The surface that this nanobody covers on its target, an RNA-binding protein from Hydrogenophilaceae, is formed mainly by two helical segments and their adjoining loops. Proline, alanine and leucine side chains make up a small nonpolar patch, with charged residues along its edge. All structures and outcomes described here are computed, so each change in binding is a prediction rather than a measurement.

Target sequence: MAALTIDSDQRRALRAQAHHLKPVVMIASKGLTPAVLAEIDRALTAHELIKIRVTGAERDIRAQYLETICDTLDCAPVQLLGNLLLVWRPNPEKRAETPRASRAKTADNNNAAAFVRRARRQALTKKRNHS

Starting nanobody sequence: QWQLVESGGGLVQAGGSLRLSCTASGFTISDYEMGWYRQTAGNEREWVAFILIKGRIIYADSVKGRFTISRDNAKNTVYLQMNSLKPEDTAVYYCAALEYGSDELSWGQGTPVTVSS

Predicted complex (target, then binder):
């Protein structure tokens, strides 16, 4: 697992593309948990270029999160701006799968609603059997 | 009904290897993010390795290159192969399943690993 390297021209182009994006993942007080990393991985697979909002952390910690995310998930650090982290990971299969921006149907791995629906299904089959 | 049962822990010399197993019953492991945490004395549990539902594997930096996580869906079992063990790997190792719809992980009882210098 290692961060993806991009050159300055790529970085500039990605920042320009990202200008109007809204954050799709939040890192809160629990930090980079497996749940957060799983959500980021799904978002990168679905969208390739994403913003992540960090709350409750100092700049040093936000910089560490960016480095750790990219080393862990094989993505490129594009920008750290205020409370936002911008990361990029290409998905060659996405080009074959999603030829238009406006889709009638959401793929399982490209949004939070699909993730929540899977989690909800598992929870409904469980009745506090663990503790 | 739902259980995670770890095995394979023990005492090993530094530089040695151990293989941990975690067998799940009552649910199908391929529907969960499955993985391992560890806890040293006086510290919070820290994650070690996970297999995400779509198959991507993630490792904590401290174990990259030394530990390998895998699963056998037919046996409903997750494995952690630990190589080149160091004294700082001494901990209780917990199998974990990540449940959607809550913050809560499901845990096994833990299997202690001691690495002697």
């Amino acid at each position: 697992m290692a961060a993806l390297t991009i050159d300055s021209d790529q970085r500039r182009a990605l920042r320009a593309q990202a200008h109007h994006l809204k954050p799709v993942v939040m890192i809160a007080s629990k930090g980079l948990t497996p749940a957060v990393l799983a959500e980021i991985d799904r978002a990168l697979t679905a969208h390739e270029l994403i913003k992540i909002r960090v709350t409750g952390a100092e700049r040093d910690i936000r910089a560490q999160y960016l480095e750790t995310i990219c080393d862990t998930l094989d993505c490129a650090p594009v920008q750290l701006l205020g409370n936002l982290l911008l990361v990029w990971r290409p998905n060659p299969e996405k080009r074959a799968e999603t030829p238009r921006a406006s889709r009638a149907k959401t793929a399982d791995n490209n949004n939070a609603a699909a993730f929540v629906r899977r989690a909800r299904r598992q929870a409904l089959t469980k009745k506090r059997n663990h503790s | 009904q739902w259980q995670l049962v770890e095995s394979g822990g023990g005492l090993v010399q530094a530089g040695g290897s151990l293989r941990l197993s975690c067998t799940a019953s009552g649910f199908t492991i391929s529907d969960y993010e499955m993985g391992w945490y560890r806890q040293t004395a006086g510290n919070e549990r820290e994650w070690v390795a996970f297999i995400l539902i779509k198959g991507r594997i993630i490792y904590a930096d401290s174990v990259k290159g030394r530990f390998t996580i895998s699963r056998d869906n037919a046996k409903n079992t997750v494995y952690l192969q630990m190589n080149s063990l160091k004294p700082e790997d001494t901990a209780v190792y917990y199998c974990a399943a990540l449940e959607y719809g809550s913050d809560e992980l499901s845990w096994g009882q833990g299997t202690p690993v001691t690495v002697s210098s």

Residues are numbered sequentially along each chain, not by an antibody scheme. In the starting model, the binder's Tyr37, Trp47, Phe50 and Leu98 gather around target Pro34, while its Leu52, Arg56 and Ile58 extend the interface along the helices. Each mutant is made from the running best and compared with it.

The CDR2 swap p.Ile53Tyr leaves predicted binding essentially unchanged. Neither isoleucine nor tyrosine makes a lasting contact with the target here, which may explain the indifference. The pose shifts and binder Glu33 stops resting against target Ala38, at no evident net cost. The starting design remains the running best.

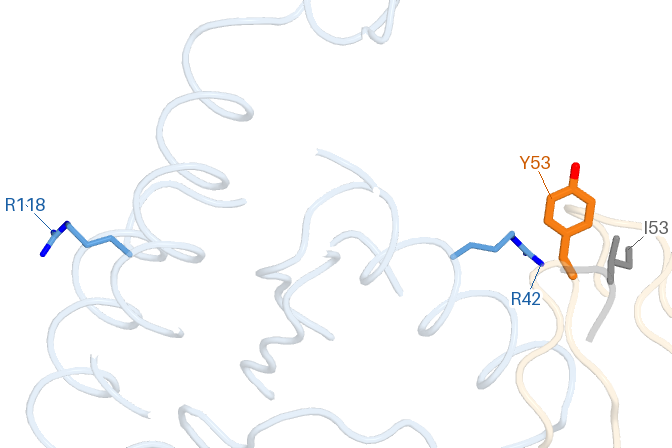
The p.Ile53Tyr swap, with the old side chain in gray, the new one in orange, and target Arg42 and Arg118 in blue. The close-ups each come from a single predicted structure, whose polar contacts are dashed; a bond that most other predictions lack is treated as absent in the text.

With p.Arg56Ile, also in CDR2, the modelled interaction gets weaker. The arginine lies against target Asp41 and Leu73 and forms salt bridges with Asp41 and Asp74, whereas the mutant cannot be placed reliably on the target. Isoleucine is shorter and uncharged, so losing those bridges probably outweighs any relief from the nearby positive charge of target Arg89. The binder keeps Arg56.

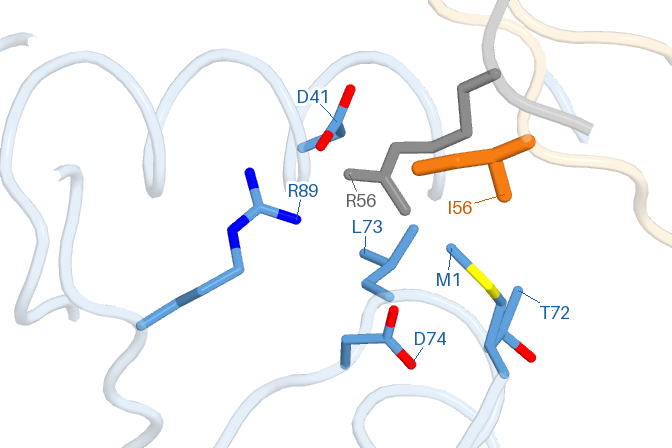
The p.Arg56Ile swap beside target Asp41, Leu73, Asp74 and Arg89.

A mutant combining p.Ile53Trp and p.Lys54Glu in CDR2 with p.Leu98Trp in CDR3 underperforms in silico and is set aside. Of the original residues, only Leu98 consistently touches the target, at Pro34 and Ala35. No dependable binding arrangement emerges for the mutant. Tryptophan may be too bulky for the leucine's place, although the three swaps cannot be judged separately.

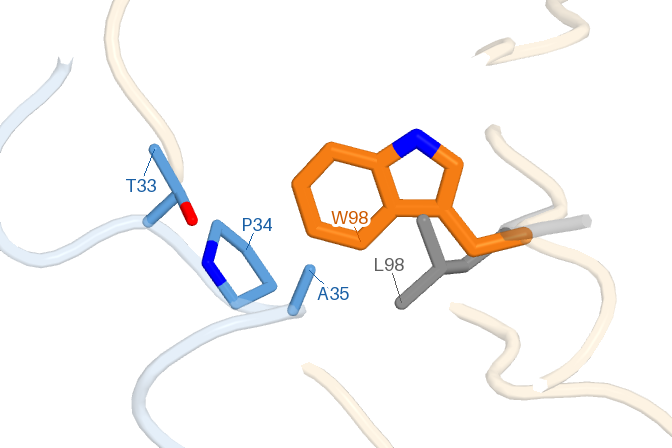
The p.Leu98Trp swap, overlaid on the earlier pose, with target Thr33, Pro34 and Ala35.

In CDR1, p.Glu33His gives a predicted gain and becomes part of the running best. Glutamate contacts target Ala38 and forms a salt bridge with Arg42; histidine, in a shifted pose, keeps only the Ala38 contact. The contacts alone do not explain the gain. One possibility is that a largely neutral ring suits a helix that also carries the acidic Glu39 and Asp41.

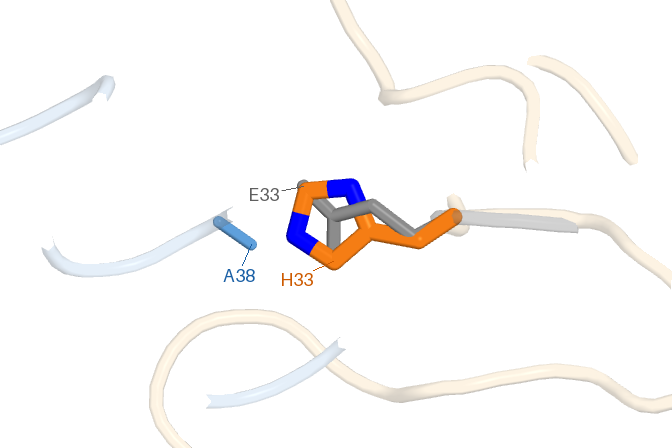
The p.Glu33His swap at target Ala38, with the old binder overlaid on the new pose.

Pairing the reversal p.His33Glu with the CDR2 swap p.Leu52Arg produces a large predicted loss. Beforehand, binder His33 and Leu52 both lean on target Ala38, and Leu52 also meets Asp41; afterwards the binder's placement is uncertain. The reversal presumably gives back the previous gain, and a long, charged arginine may fit poorly over the alanine despite the neighbouring aspartate. Neither swap is retained.

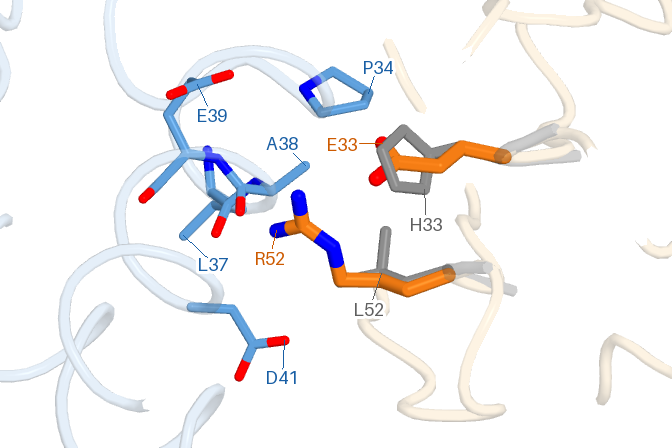
The p.Leu52Arg and p.His33Glu swaps, overlaid on the earlier pose, with target Leu37, Ala38, Glu39 and Asp41.

The CDR3 mutant carrying p.Leu98Lys, p.Asp103Pro and p.Glu104Arg is far inferior by the score and is dropped. In the running best, Leu98 sits against target Ala35, Asp103 grazes the same residue, and Glu104 has no stable partner. The mutant's contacts cannot be assigned with confidence. A charge at a nonpolar contact is a plausible cause, but proline could also alter the loop's shape.

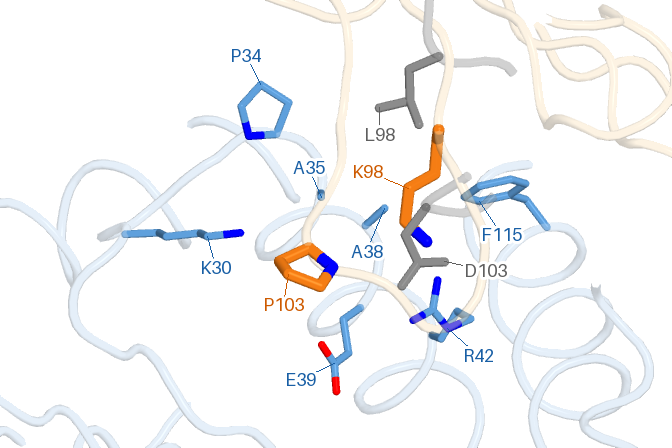
The p.Leu98Lys and p.Asp103Pro swaps with target Pro34, Ala35, Ala38 and Glu39.

For p.Phe50Pro and p.Leu52Tyr in CDR2, together with p.Tyr100Arg in CDR3, the predicted effect is strongly negative. All three original residues engage the target: Phe50 at Pro34, Leu52 at Ala38 and Asp41, and Tyr100 through packing and a hydrogen bond at Arg42. The mutant has no well-defined pose and is not kept. Proline may disturb the binder's strand, and the new arginine may repel target Arg42, but no single swap can be blamed.

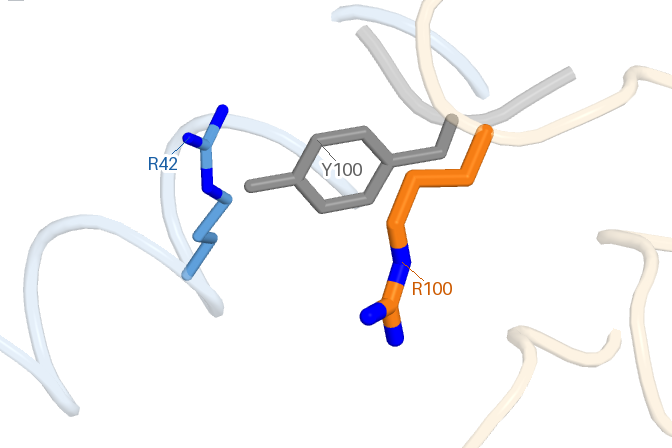
The p.Tyr100Arg swap, overlaid on the earlier pose, with target Arg42.

When p.Phe50Trp, p.Arg56Leu and p.Leu98Val are made together, the modelled interaction gets much weaker. The swaps resize the side chains that meet target Pro34 and Ala35 and remove the arginine that pairs with Asp41 and Asp74 and hydrogen-bonds to the Leu73 backbone. No trustworthy complex results, and the running best stands. The outcome agrees with the earlier loss on replacing Arg56, though the other swaps may contribute.

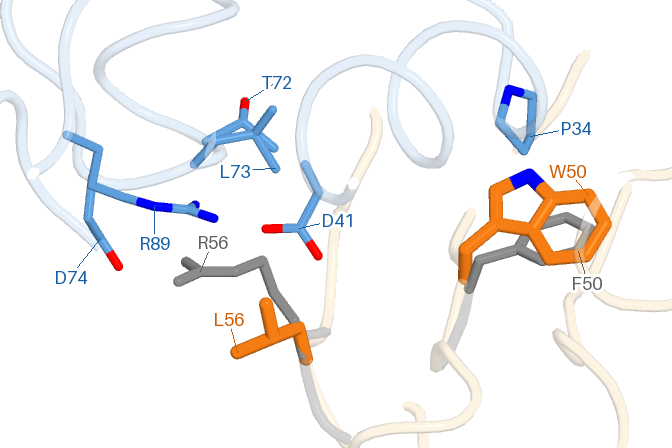
The p.Arg56Leu and p.Phe50Trp swaps, overlaid on the earlier pose, with target Pro34, Asp41, Leu73 and Asp74.

A mutant with p.Lys54Ala and p.Ile57Leu in CDR2 and p.Asp103Glu in CDR3 outperforms the running best in silico, and all three swaps are carried forward. Position 54 has no persistent target contact before or after, position 57 loses a faint touch on target Met1, and Glu103 brushes target Ala35 much as aspartate does. The pose shifts, but these contacts offer no clear reason for the gain.

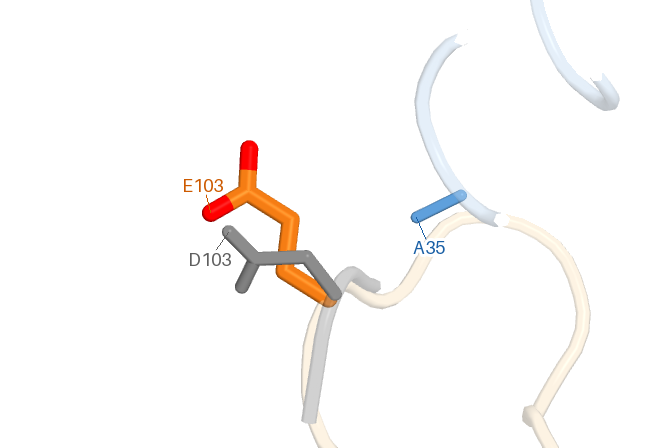
The p.Asp103Glu swap at target Ala35, with the old binder overlaid on the new pose.

On its own, p.Leu98Lys causes a large predicted loss. Leucine covers target Pro34 and Ala35, and with lysine in its place the model finds no convincing way to seat the binder. Those target side chains offer nothing to compensate an ammonium group for leaving water, which is the likely difficulty. This swap could therefore suffice to explain the loss in the earlier CDR3 triple mutant. Leu98 stays.

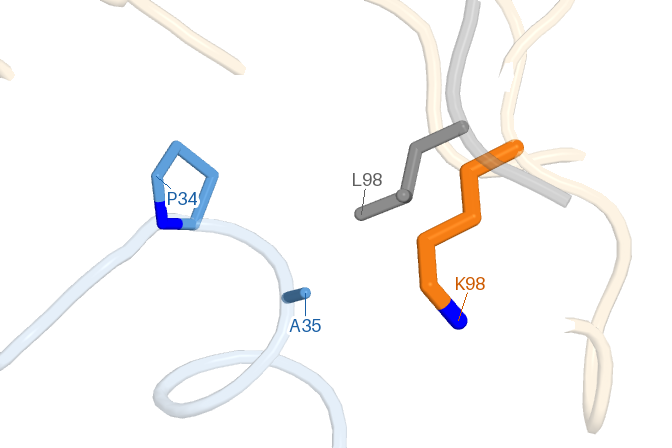
The p.Leu98Lys swap beside target Pro34 and Ala35.

The predicted effect of the CDR3 pair p.Tyr100Pro and p.Glu104Arg is positive, and this mutant becomes the running best. Tyr100 rests on target Arg42, whereas proline has no regular partner, and neither residue at position 104 holds a target contact. Proline might stiffen the loop, or the more positive charge might suit the site's acidic residues. The contacts establish neither explanation, and the credit belongs to the pair.

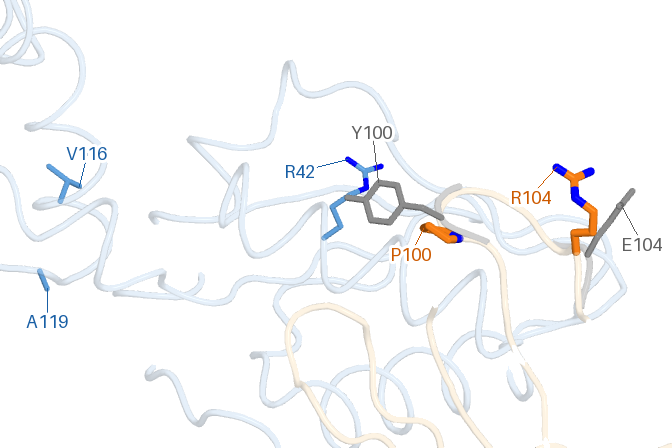
The p.Tyr100Pro and p.Glu104Arg swaps with target Arg42, Val116 and Ala119.

Combining p.Phe50Leu and p.Tyr59Glu in CDR2 yields a mutant that is inferior by the score and is not adopted. Leucine still meets target Pro34, but glutamate loses the tyrosine's contact with target Met1. Elsewhere, binder Trp47 loses its hydrogen bond to the backbone of target Leu32, while binder Glu103 gains packing against Lys30 and Thr33. One or both aromatic rings may help to seat this side of the interface.

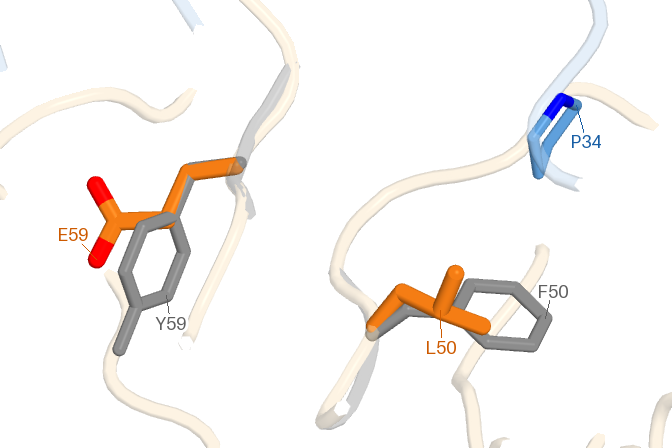
The p.Phe50Leu and p.Tyr59Glu swaps with target Pro34, the old binder overlaid on the new pose.

The single CDR1 swap p.His33Trp underperforms by a wide margin in silico, so histidine is kept. Histidine touches only target Ala38, while tryptophan reaches Leu37, Asp41 and Leu73 as well. The pose shifts, however: although binder Ile58 gains target Pro34, Trp47 loses both its Leu32 hydrogen bond and its Leu37 contact, and Leu52 leaves Ala38. The larger ring appears to win its own contacts by displacing more useful ones.

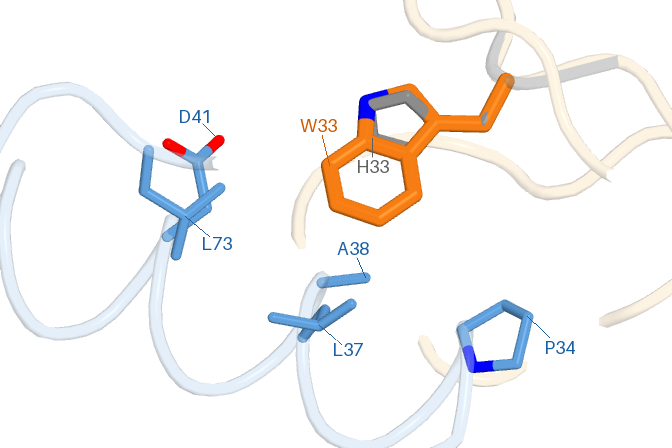
The p.His33Trp swap with target Leu37, Ala38, Asp41 and Leu73, the old binder overlaid on the new pose.

Introducing p.Gly101Tyr and p.Glu103Val into CDR3 weakens the modelled interaction. Glycine only skims target Glu39, and tyrosine adds packing against Arg42. In the running best, Glu103 now hydrogen-bonds to target Thr33 and lies against Ala35, whereas valine retains just a glancing contact with Ala35. The lost hydrogen bond or the loss of glycine's flexibility could be responsible, and neither swap is taken forward.

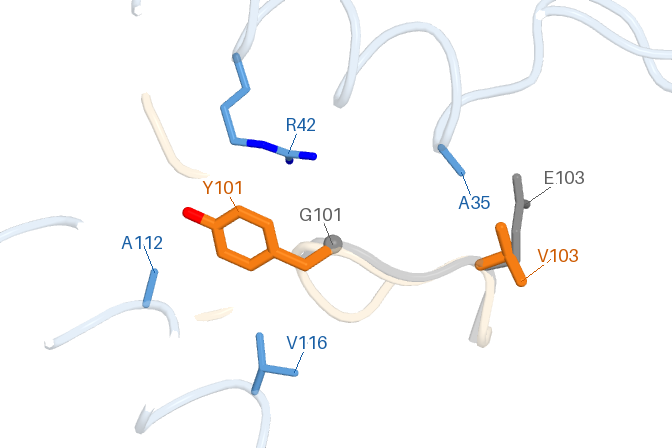
The p.Glu103Val and p.Gly101Tyr swaps with target Ala35 and Arg42, the old binder overlaid on the new pose.

Together, p.Leu57Ile in CDR2 and p.Glu103Thr and p.Leu105Phe in CDR3 bring a large predicted loss. Position 57 gives up light touches on target Met1 and Thr72, and position 105 has no settled contact in either form. Threonine lacks the glutamate's hydrogen bond to target Thr33 and scarcely reaches Ala35. Target Pro34 also gains binder Ile58 but loses Leu98. The result again suggests a role for Glu103, although no mutant isolates it.

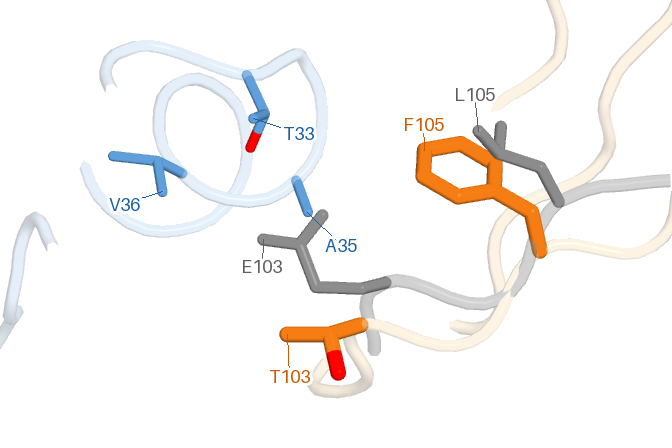
The p.Glu103Thr and p.Leu105Phe swaps with target Thr33, Ala35 and Val36.

The best design overall carries p.Glu33His, p.Lys54Ala, p.Ile57Leu, p.Tyr100Pro, p.Asp103Glu and p.Glu104Arg. It is far superior to the starting design by the score, and its interface is predicted with confidence.

Its sequence is: QWQLVESGGGLVQAGGSLRLSCTASGFTISDYHMGWYRQTAGNEREWVAFILIAGRLIYADSVKGRFTISRDNAKNTVYLQMNSLKPEDTAVYYCAALEPGSERLSWGQGTPVTVSS

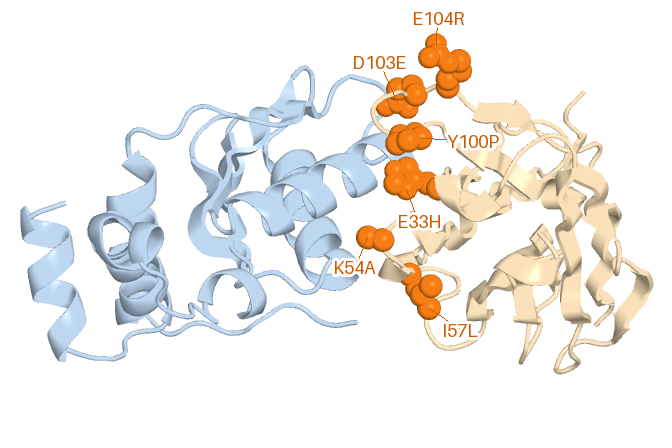
The whole final complex, with the target in pale blue, the binder in pale orange, and side chains that differ from the start as orange spheres.

Against this target, the predictions favor a binder that surrounds Pro34 and Ala35 with nonpolar side chains, supplied here by the aromatic Trp47 and Phe50 and the aliphatic Leu98. Binder Leu52 and Ile58 extend that cover over target Ala38 and Leu37, and Tyr59 meets target Met1. At binder position 33, histidine is preferred to both acidic glutamate and bulky tryptophan. Around the edge, the favored polar contacts run from binder Arg56 to target Asp41 and Asp74, from Trp47 to the Leu32 backbone and, less certainly, from Glu103 to Thr33. The predictions argue against lysine at position 98, an aliphatic residue in place of Arg56, and added bulk that makes new contacts at the expense of the existing fit.